The surface this binder covers is a largely greasy patch on TonB, edged with a few charged and polar side chains. TonB is the protein that carries energy from the bacterial inner membrane to transporters in the outer one. Our copy came from a Hyphomonas species, and the binder was a 66-residue miniprotein.

Target, TonB: MRIESACLALVLAVSGPAFAETHAGVPEDRETQPIAPPTPSYPMLAAYMKVSGRCDVHFNVDASGLTKDIQPVCTHQVFCKSARDAVGAVAFEPKMEGGRKVERRNVVYPLWYTVDNGMDPDSVNAWLAAKELIACSGYPIS

Starting binder: LPPDEPGARWDPDGRRVTVRDSASPDDEFASYAPGDEIDVAPGLHLRVLSVERRDGVWELRMERVQ

Here is the predicted structure of the unmutated complex.
């Protein structure tokens, strides 16, 4: 009478298709993002003279997540090396397009350098916001 | 005993400032030349007079621009 129970044991339907993890770890499309935010060092001359400033750092991120063609523009030359170094020290998650790592061009990352100089902070910030950004040039690199 | 202390020192007339730094190998000071200008704050503009390195100490001398 228990022979019918043995027949039910034959329902070993191999219903475990292996298609469950096709794209789980690789997004099809994603913009580049820094793995950690750039953290600039405050230049010593600017700290001693209590100079505040701002930079926009222009760069590309290659398919490996490395920053390339780094071109800061700053309110003051003193911040140029700091801004370049800050972006250069950070790896990015590369842009994903159609499931592939691709170059992301024309990234702009803003950096602000703030020091207390005894002035009203809103007035200093308005003054910095109105200042022209100049091309950074001529830093010696050994 | 005038030490080579890091920092900024203004002359008594408030027109000239000397900045010294001995702390780190910092390419920042080497990037300046006589005639370069620094817009420090509203109403405070400086011009570099000299850039020197002596015994591992950087020295920038600057004056206010009228």
């Amino acid at each position: 009478m228990r022979i019918e129970s043995a027949c039910l044991a034959l329902v070993l339907a191999v219903s475990g298709p292996a298609f469950a993890e096709t794209h789980a770890g690789v997004p099809e499309d994603r913009e580049t993002q820094p793995i950690a935010p750039p953290t600039p060092s405050y230049p010593m001359l600017a700290a001693y003279m209590k100079v505040s400033g701002r930079c926009d750092v222009h760069f590309n991120v290659d398919a490996s997540g490395l920053t390339k063609d780094i071109q800061p523009v700053c309110t003051h030359q003193v911040f140029c090396k700091s801004a370049r170094d800050a972006v250069g020290a950070v790896a990015f998650e590369p842009k994903m397009e159609g499931g592939r790592k691709v170059e992301r061009r024309n990234v702009v990352y803003p950096l602000w350098y703030t020091v207390d100089n005894g002035m009203d902070p809103d007035s200093v910030n308005a003054w910095l916001a109105a200042k022209e950004l100049i091309a950074c040039s001529g830093y010696p690199i050994s | 005993l005038p030490p080579d202390e890091p920092g900024a020192r203004w002359d008594p007339d408030g027109r000239r400032v000397t900045v010294r730094d001995s702390a780190s190998p910092d390419d920042e000071f080497a990037s300046y030349a006589p005639g370069d200008e620094i817009d420090v704050a509203p109403g405070l503009h400086l011009r570099v007079l000299s850039v020197e390195r002596r015994d591992g100490v950087w020295e920038l001398r600057m004056e206010r621009v009228q």

Everything here was computed: a structure prediction model supplied the poses and its scoring of the interface decided each outcome, with no experiment behind either.

The middle of the patch was a target helix carrying Met44, Leu45, Tyr48 and Met49. In the starting model, the binder laid Val19, on its second strand, across Leu45, Tyr48 and Met49, while Leu60 and Met62 added greasy contacts nearby. Glu28, on the binder's helix, hydrogen-bonded through its side chain to the backbone of Met44 and Leu45. At the other edge, binder Asp39 formed a salt bridge with target Lys131. That was our first baseline. Each round edited the current baseline, and an edit was carried forward only if it scored better.

Round one was Asp39→Thr, on the binder's third strand. It was predicted to weaken binding, so the baseline stayed. Asp39 had paired with Lys131, rested against Trp127 and hydrogen-bonded to His76 through its backbone. Thr39 only brushed Gln77 and Val78, and the whole pose shifted. A likely reason is the lost negative charge beside a lysine.

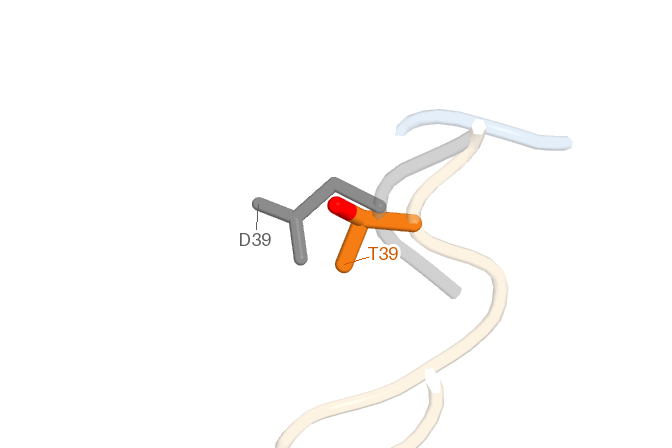
Asp39→Thr, with the old side chain in gray and the new one in orange; target residues would be blue, but none lies close enough to be drawn. Dashes in these pictures mark polar contacts in a single prediction; only those that persist from model to model count as bonds in the text.

Round two was Glu28→Tyr, on the binder's helix. The model rated it much less likely to bind, and we kept the baseline. Glu28 had touched Pro43 and hydrogen-bonded to the backbone of Met44 and Leu45. The model could not place Tyr28 reliably, so the contacts don't tell us why the loss was so large.

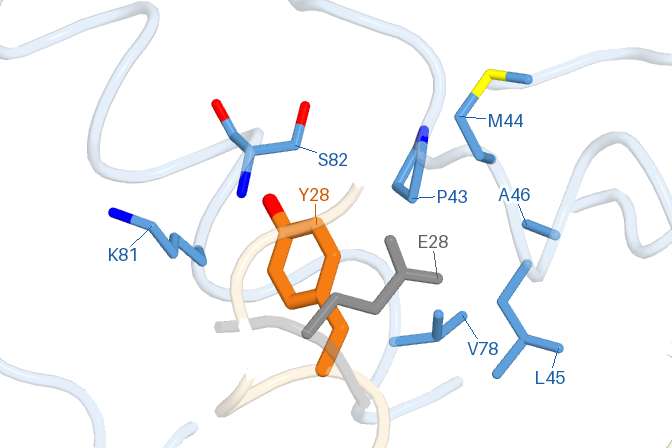
Glu28→Tyr beside target residues Pro43, Met44, Leu45, Ala46, Val78, Lys81 and Ser82.

Round three returned to that helix with Glu28→Leu + Ala30→Gly, plus Val40→Pro on the third strand. The calculation strongly disfavored the trio, and none was kept. Ala30 had no steady contact to lose, but Glu28 had its backbone hydrogen bonds and Val40 lay against target Val51. None of the new residues was placed with confidence, so the blame can't be divided.

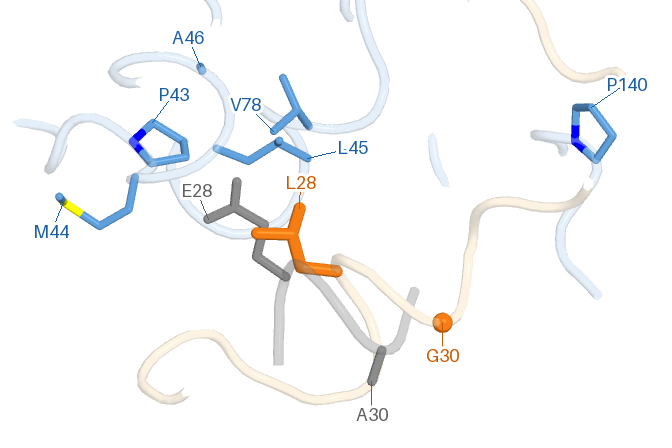
Glu28→Leu and Ala30→Gly beside target residues Pro43, Met44, Leu45, Ala46, Val78 and Pro140.

Round four was Asp39→Ile. Binding was predicted to be worse, and the baseline held. Ile39 kept the backbone hydrogen bond to His76 but lost the contact with Trp127 and the salt bridge to Lys131. Binder Ser31 also came away from target Tyr139. Ile is greasy but uncharged, so it could not answer the lysine, which probably mattered.

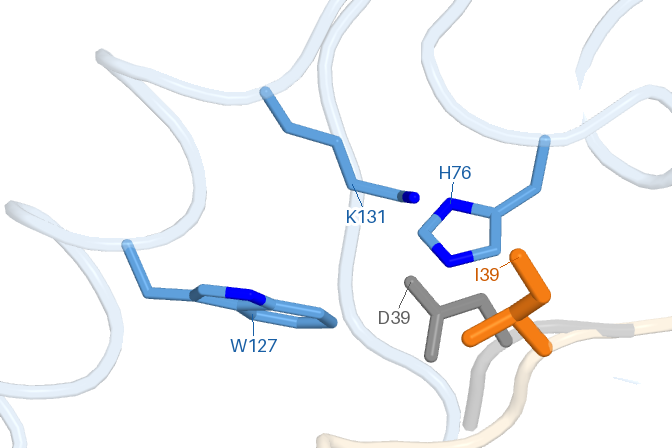
Asp39→Ile beside target residues His76, Trp127 and Lys131.

Round five was Pro42→Lys, in the loop after the third strand. This edit was predicted to diminish binding, and it was dropped. Pro42 had sat against Met119 and Trp127 of the target; Lys42 found no steady partner, and Ser31 again lost Tyr139. Putting a positive charge near the target's own Lys131 may have been part of the trouble.

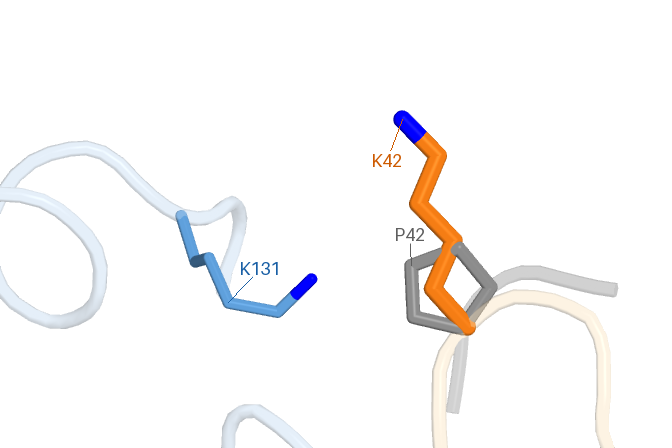
Pro42→Lys beside target residue Lys131.

Round six was Ala8→Thr, on the first strand. By the model it was less likely to bind, so Ala8 stayed. The small alanine had rested on Tyr48. Thr8 gained a side-chain hydrogen bond to that residue's backbone, yet neighboring Trp10 lost its contact with Met49. The bulkier side chain may have disturbed its surroundings.

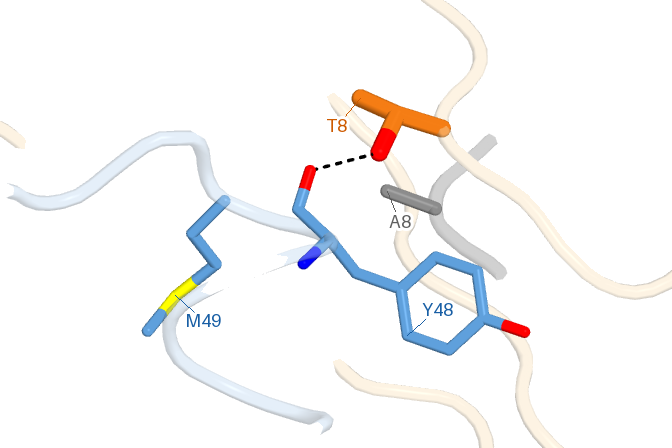
Ala8→Thr beside target residues Tyr48 and Met49.

Round seven was Asp39→Trp. The calculation disfavored it, and the baseline was unchanged. The big aromatic ring merely grazed His76; the salt bridge to Lys131 and the contact with Trp127 were gone, and Pro42 let go of Met119. Size did not make up for the missing charge, as far as we can infer.

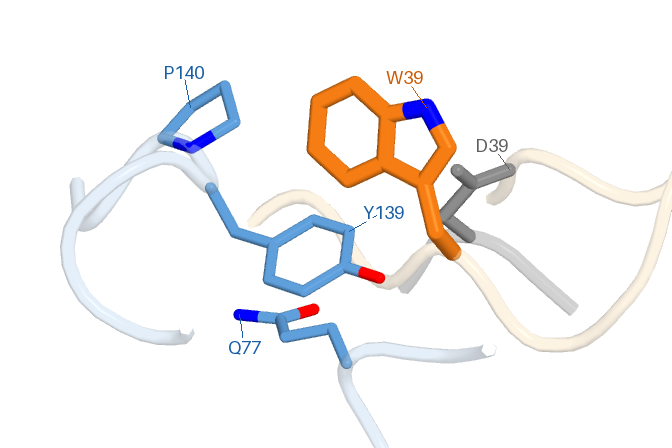
Asp39→Trp beside target residues Gln77, Tyr139 and Pro140.

Round eight was Asp27→Pro + Pro42→Glu, one on the helix and one in the loop. Predicted binding was about the same, which was not enough to replace the baseline. Pro27 lost Asp27's contact with Lys81, while Glu42 formed a salt bridge with Lys131, as opposite charges can. The pose also shifted: Ile38 reached Val78, but Val19 lost Met49 and Phe29 lost Leu45. Gains and losses may simply have offset each other.

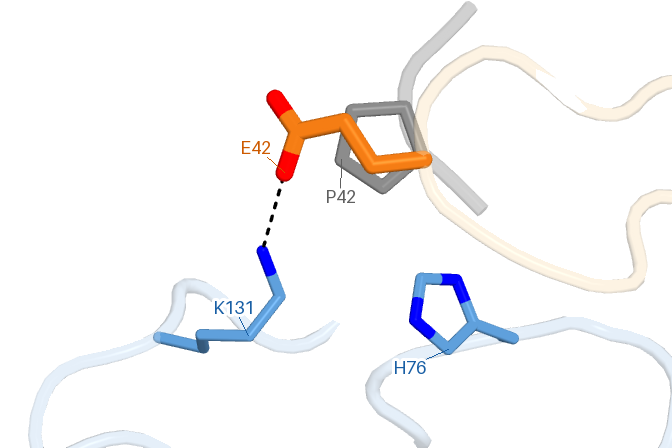
Pro42→Glu beside target residues His76 and Lys131.

Round nine was Pro6→Ile + Glu28→Tyr + Asp39→Leu. Binding was predicted to be far worse, and nothing was carried forward. In the baseline, Pro6 touched Tyr48, Glu28 held the helix backbone and Asp39 held Lys131. The model was unsure where all three replacements went. Glu28→Tyr had already done badly alone, but this round can't say what the other two added.

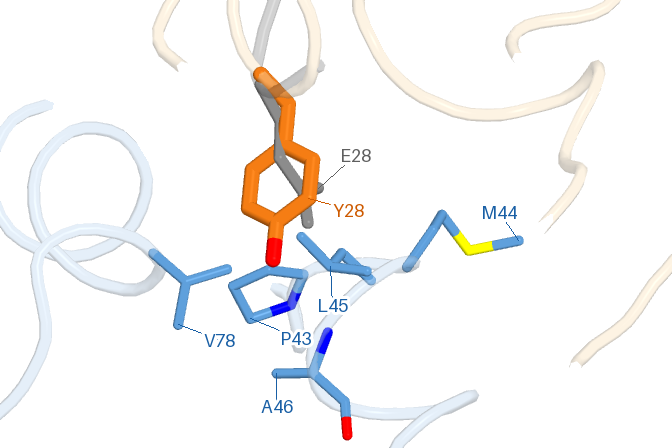
Glu28→Tyr beside target residues Pro43, Met44, Leu45, Ala46 and Val78.

Round ten was Val19→Lys, at the center of the second strand. The edit was predicted to weaken binding severely, so Val19 stayed. Valine had touched Leu45, Tyr48 and Met49 together. Lys19 had no reliable placement, but a charged side chain is costly to bury among greasy neighbors, which is the probable reason.

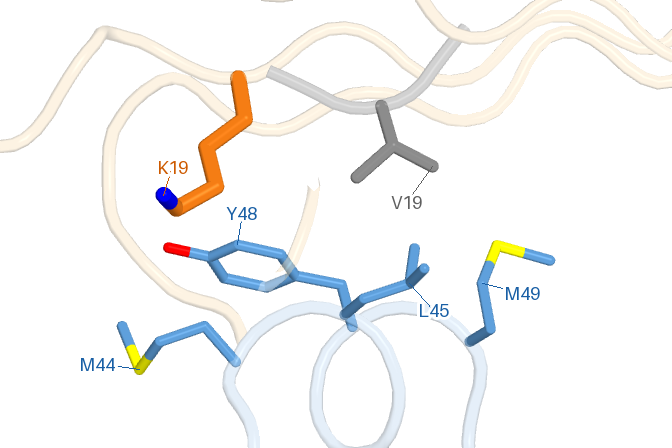
Val19→Lys beside target residues Met44, Leu45, Tyr48 and Met49.

Round eleven was Ile38→Leu, on the third strand. It was predicted to strengthen binding and became the new baseline. Ile38 had only skimmed Leu45 and Val51, whereas Leu38 settled against both and Met49 too. Nearby Val40 also picked up Met49. The two side chains are equally greasy and of equal size, so the difference in shape is the likeliest explanation.

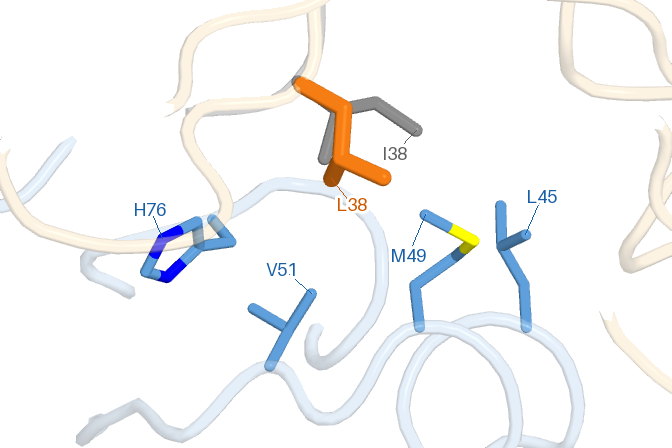
Ile38→Leu beside target residues Leu45, Met49, Val51 and His76.

Round twelve, now with Leu38 in place, was Ala8→Val + Asp21→Asn + Asp39→Thr. The model made this set much less likely to bind, and the baseline stayed. Val8 actually gained Met49 while keeping Tyr48. Asn21 swapped Asp21's hydrogen bond to Tyr48 for contact with Met44, and Thr39 lost the Lys131 salt bridge. Asp39→Thr had scored worse alone, but these contacts don't fully explain so large a drop.

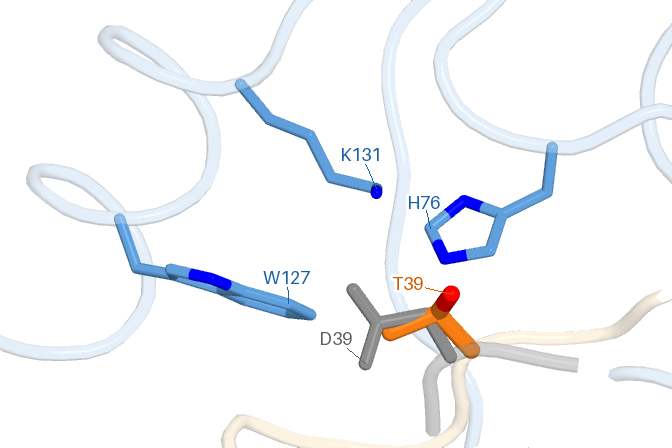
Asp39→Thr beside target residues His76, Trp127 and Lys131.

Round thirteen was Tyr32→Val + Asp39→Tyr. Together they were heavily disfavored by the calculation, and we set them aside. The smaller Val32 kept Val78 but lost Leu45. Tyr39 still touched Trp127 and Lys131, though without a salt bridge. Glu28 lost Pro43 and its bond to the Leu45 backbone, and Leu38 lost Met49. We can't separate the two edits.

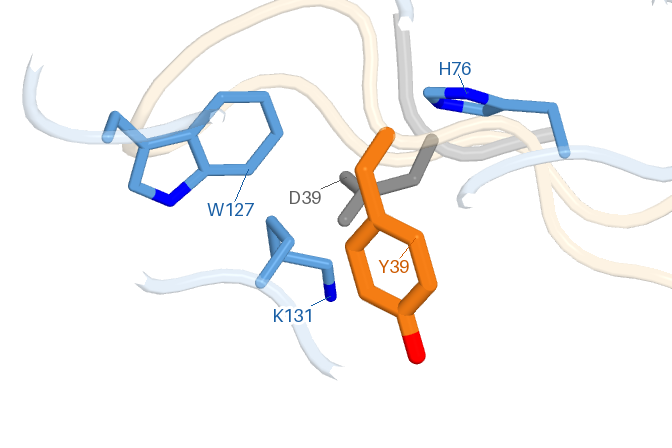
Asp39→Tyr beside target residues His76, Trp127 and Lys131.

Round fourteen was Val19→Gln. Predicted binding fell sharply, and valine was retained. Glutamine carries no charge, but it is polar, and it replaced a side chain surrounded by Leu45, Tyr48 and Met49. Its position was uncertain, so polarity in a greasy pocket is our inference, not something the pose shows.

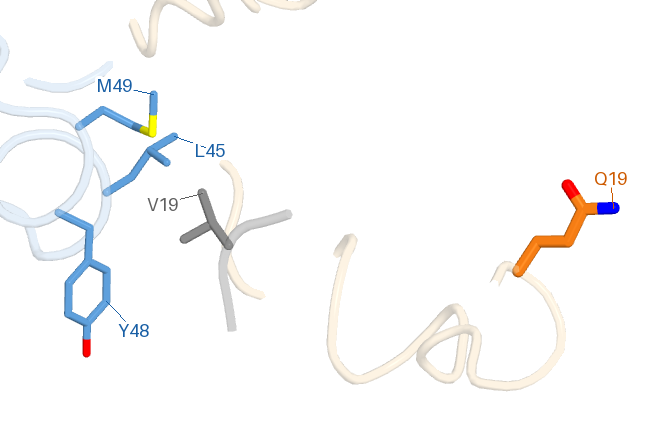
Val19→Gln beside target residues Leu45, Tyr48 and Met49.

Round fifteen was Ser31→Leu + Leu38→Tyr. The pair was predicted to bind far worse, so the baseline kept both of its residues. Leu31 traded Tyr139 for Gln77, while Tyr38 gave up Leu45, Met49 and Val51 and found nothing steady instead. Trp10 and Glu28 lost contacts as well. The bulkier, more polar tyrosine may have fitted poorly, but the edits came as a pair.

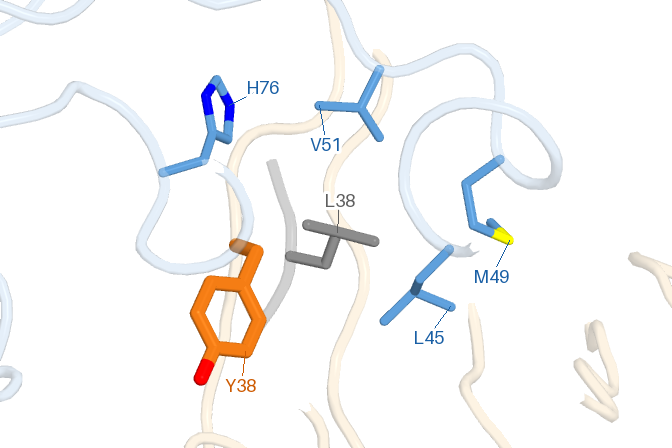
Leu38→Tyr beside target residues Leu45, Met49, Val51 and His76.

Round sixteen was Asp21→Ser + Glu28→Met. This pair was predicted to boost binding, and both edits joined the baseline. Ser21 only brushed Met44 and Tyr48, where Asp21 had hydrogen-bonded to Tyr48. Met28 gave up Glu28's bonds to the helix backbone and lay against Val78, Lys81 and Tyr139 instead. Ser31 and Tyr32 both gained Gln77. Met28's new greasy contact may have helped, but neither edit was tested alone.

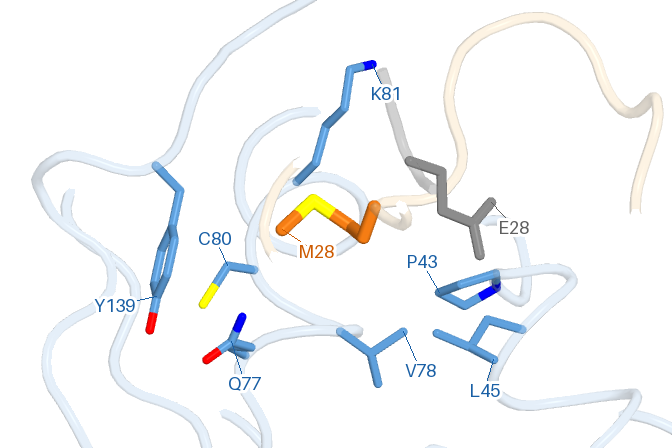
Glu28→Met beside target residues Pro43, Leu45, Gln77, Val78, Cys80, Lys81 and Tyr139.

Round seventeen was Asp27→Glu. It was predicted to bind worse, and the baseline kept aspartate. Asp27 now touched Pro43 and Met44 and hydrogen-bonded to the Met44 backbone through its side chain. Glu27 has the same charge but is longer, and it only grazed Ser142. The extra length probably cost it that bond.

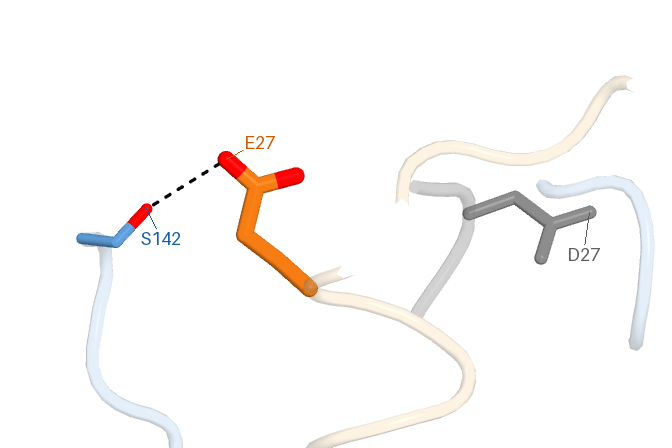
Asp27→Glu beside target residue Ser142.

Round eighteen was Pro6→Asp + Tyr32→Leu + Leu46→Val. The trio was favored by the calculation, and all three were carried forward. Asp6 rested more firmly on Tyr48 than Pro6 had. Leu32 left Leu45, Gln77 and Val78 for Pro140 and Ile141, a greasy match. Val46, like Leu46, just skimmed Met49. Ser21 gained a hydrogen bond to Tyr48, and Leu38 recovered Met49. Which edit mattered most remains open.

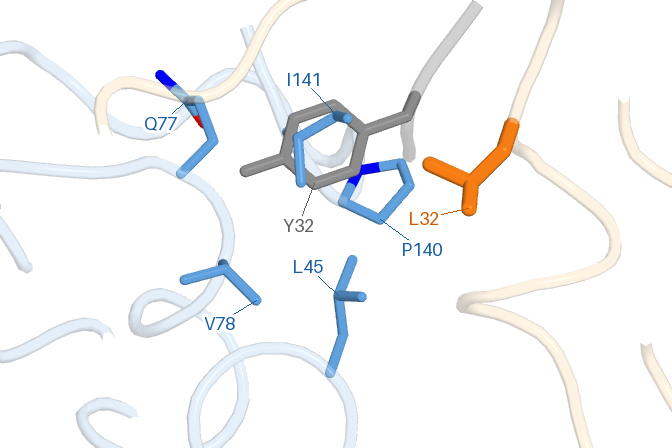
Tyr32→Leu beside target residues Leu45, Gln77, Val78, Pro140 and Ile141.

That design was the best of the run, and it was predicted to bind far better than the start. It carried six edits: Pro6→Asp, Asp21→Ser, Glu28→Met, Tyr32→Leu, Ile38→Leu and Leu46→Val.

Final binder: LPPDEDGARWDPDGRRVTVRSSASPDDMFASLAPGDELDVAPGLHVRVLSVERRDGVWELRMERVQ

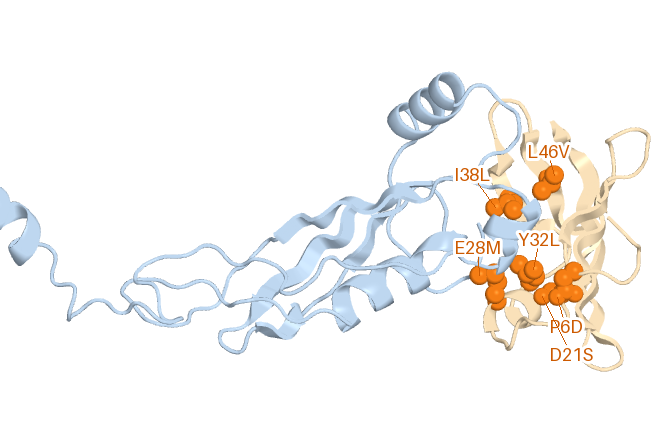
The whole final complex, with the target in pale blue, the binder in pale orange and the side chains that differ from the start as orange spheres.

So what did this target want from a binder, according to the predictions? Over the helix with Leu45, Tyr48 and Met49, they favored compact, greasy side chains. Val19 was the clearest case, since lysine and glutamine were each heavily penalized there. At position 38, leucine beat isoleucine on its own, while tyrosine failed only as part of a pair. Position 8 favored small alanine: threonine scored worse alone, and valine appeared only in a losing trio.

At the Lys131 edge, the predictions favored an acid at position 39. Threonine, isoleucine and tryptophan each lost alone, and leucine and tyrosine lost in combinations. Next door, Pro42 was preferred to lysine, while glutamate was roughly neutral alongside a second edit.

On the binder's helix, aspartate at 27 was favored over the longer glutamate. Position 28 was less simple: tyrosine did badly alone and leucine in a trio, yet methionine came through in a winning pair, so being greasy was not enough to predict success. Leu32 against Pro140 and Ile141, Asp6 against Tyr48 and Ser21 beside Tyr48 all belonged to winning combinations, so those remain promising, not proven singly.

The predictions advise against putting polar or charged groups into the greasy center, removing the acid facing Lys131, or adding a positive charge beside it. Whether the final design really binds is still unknown.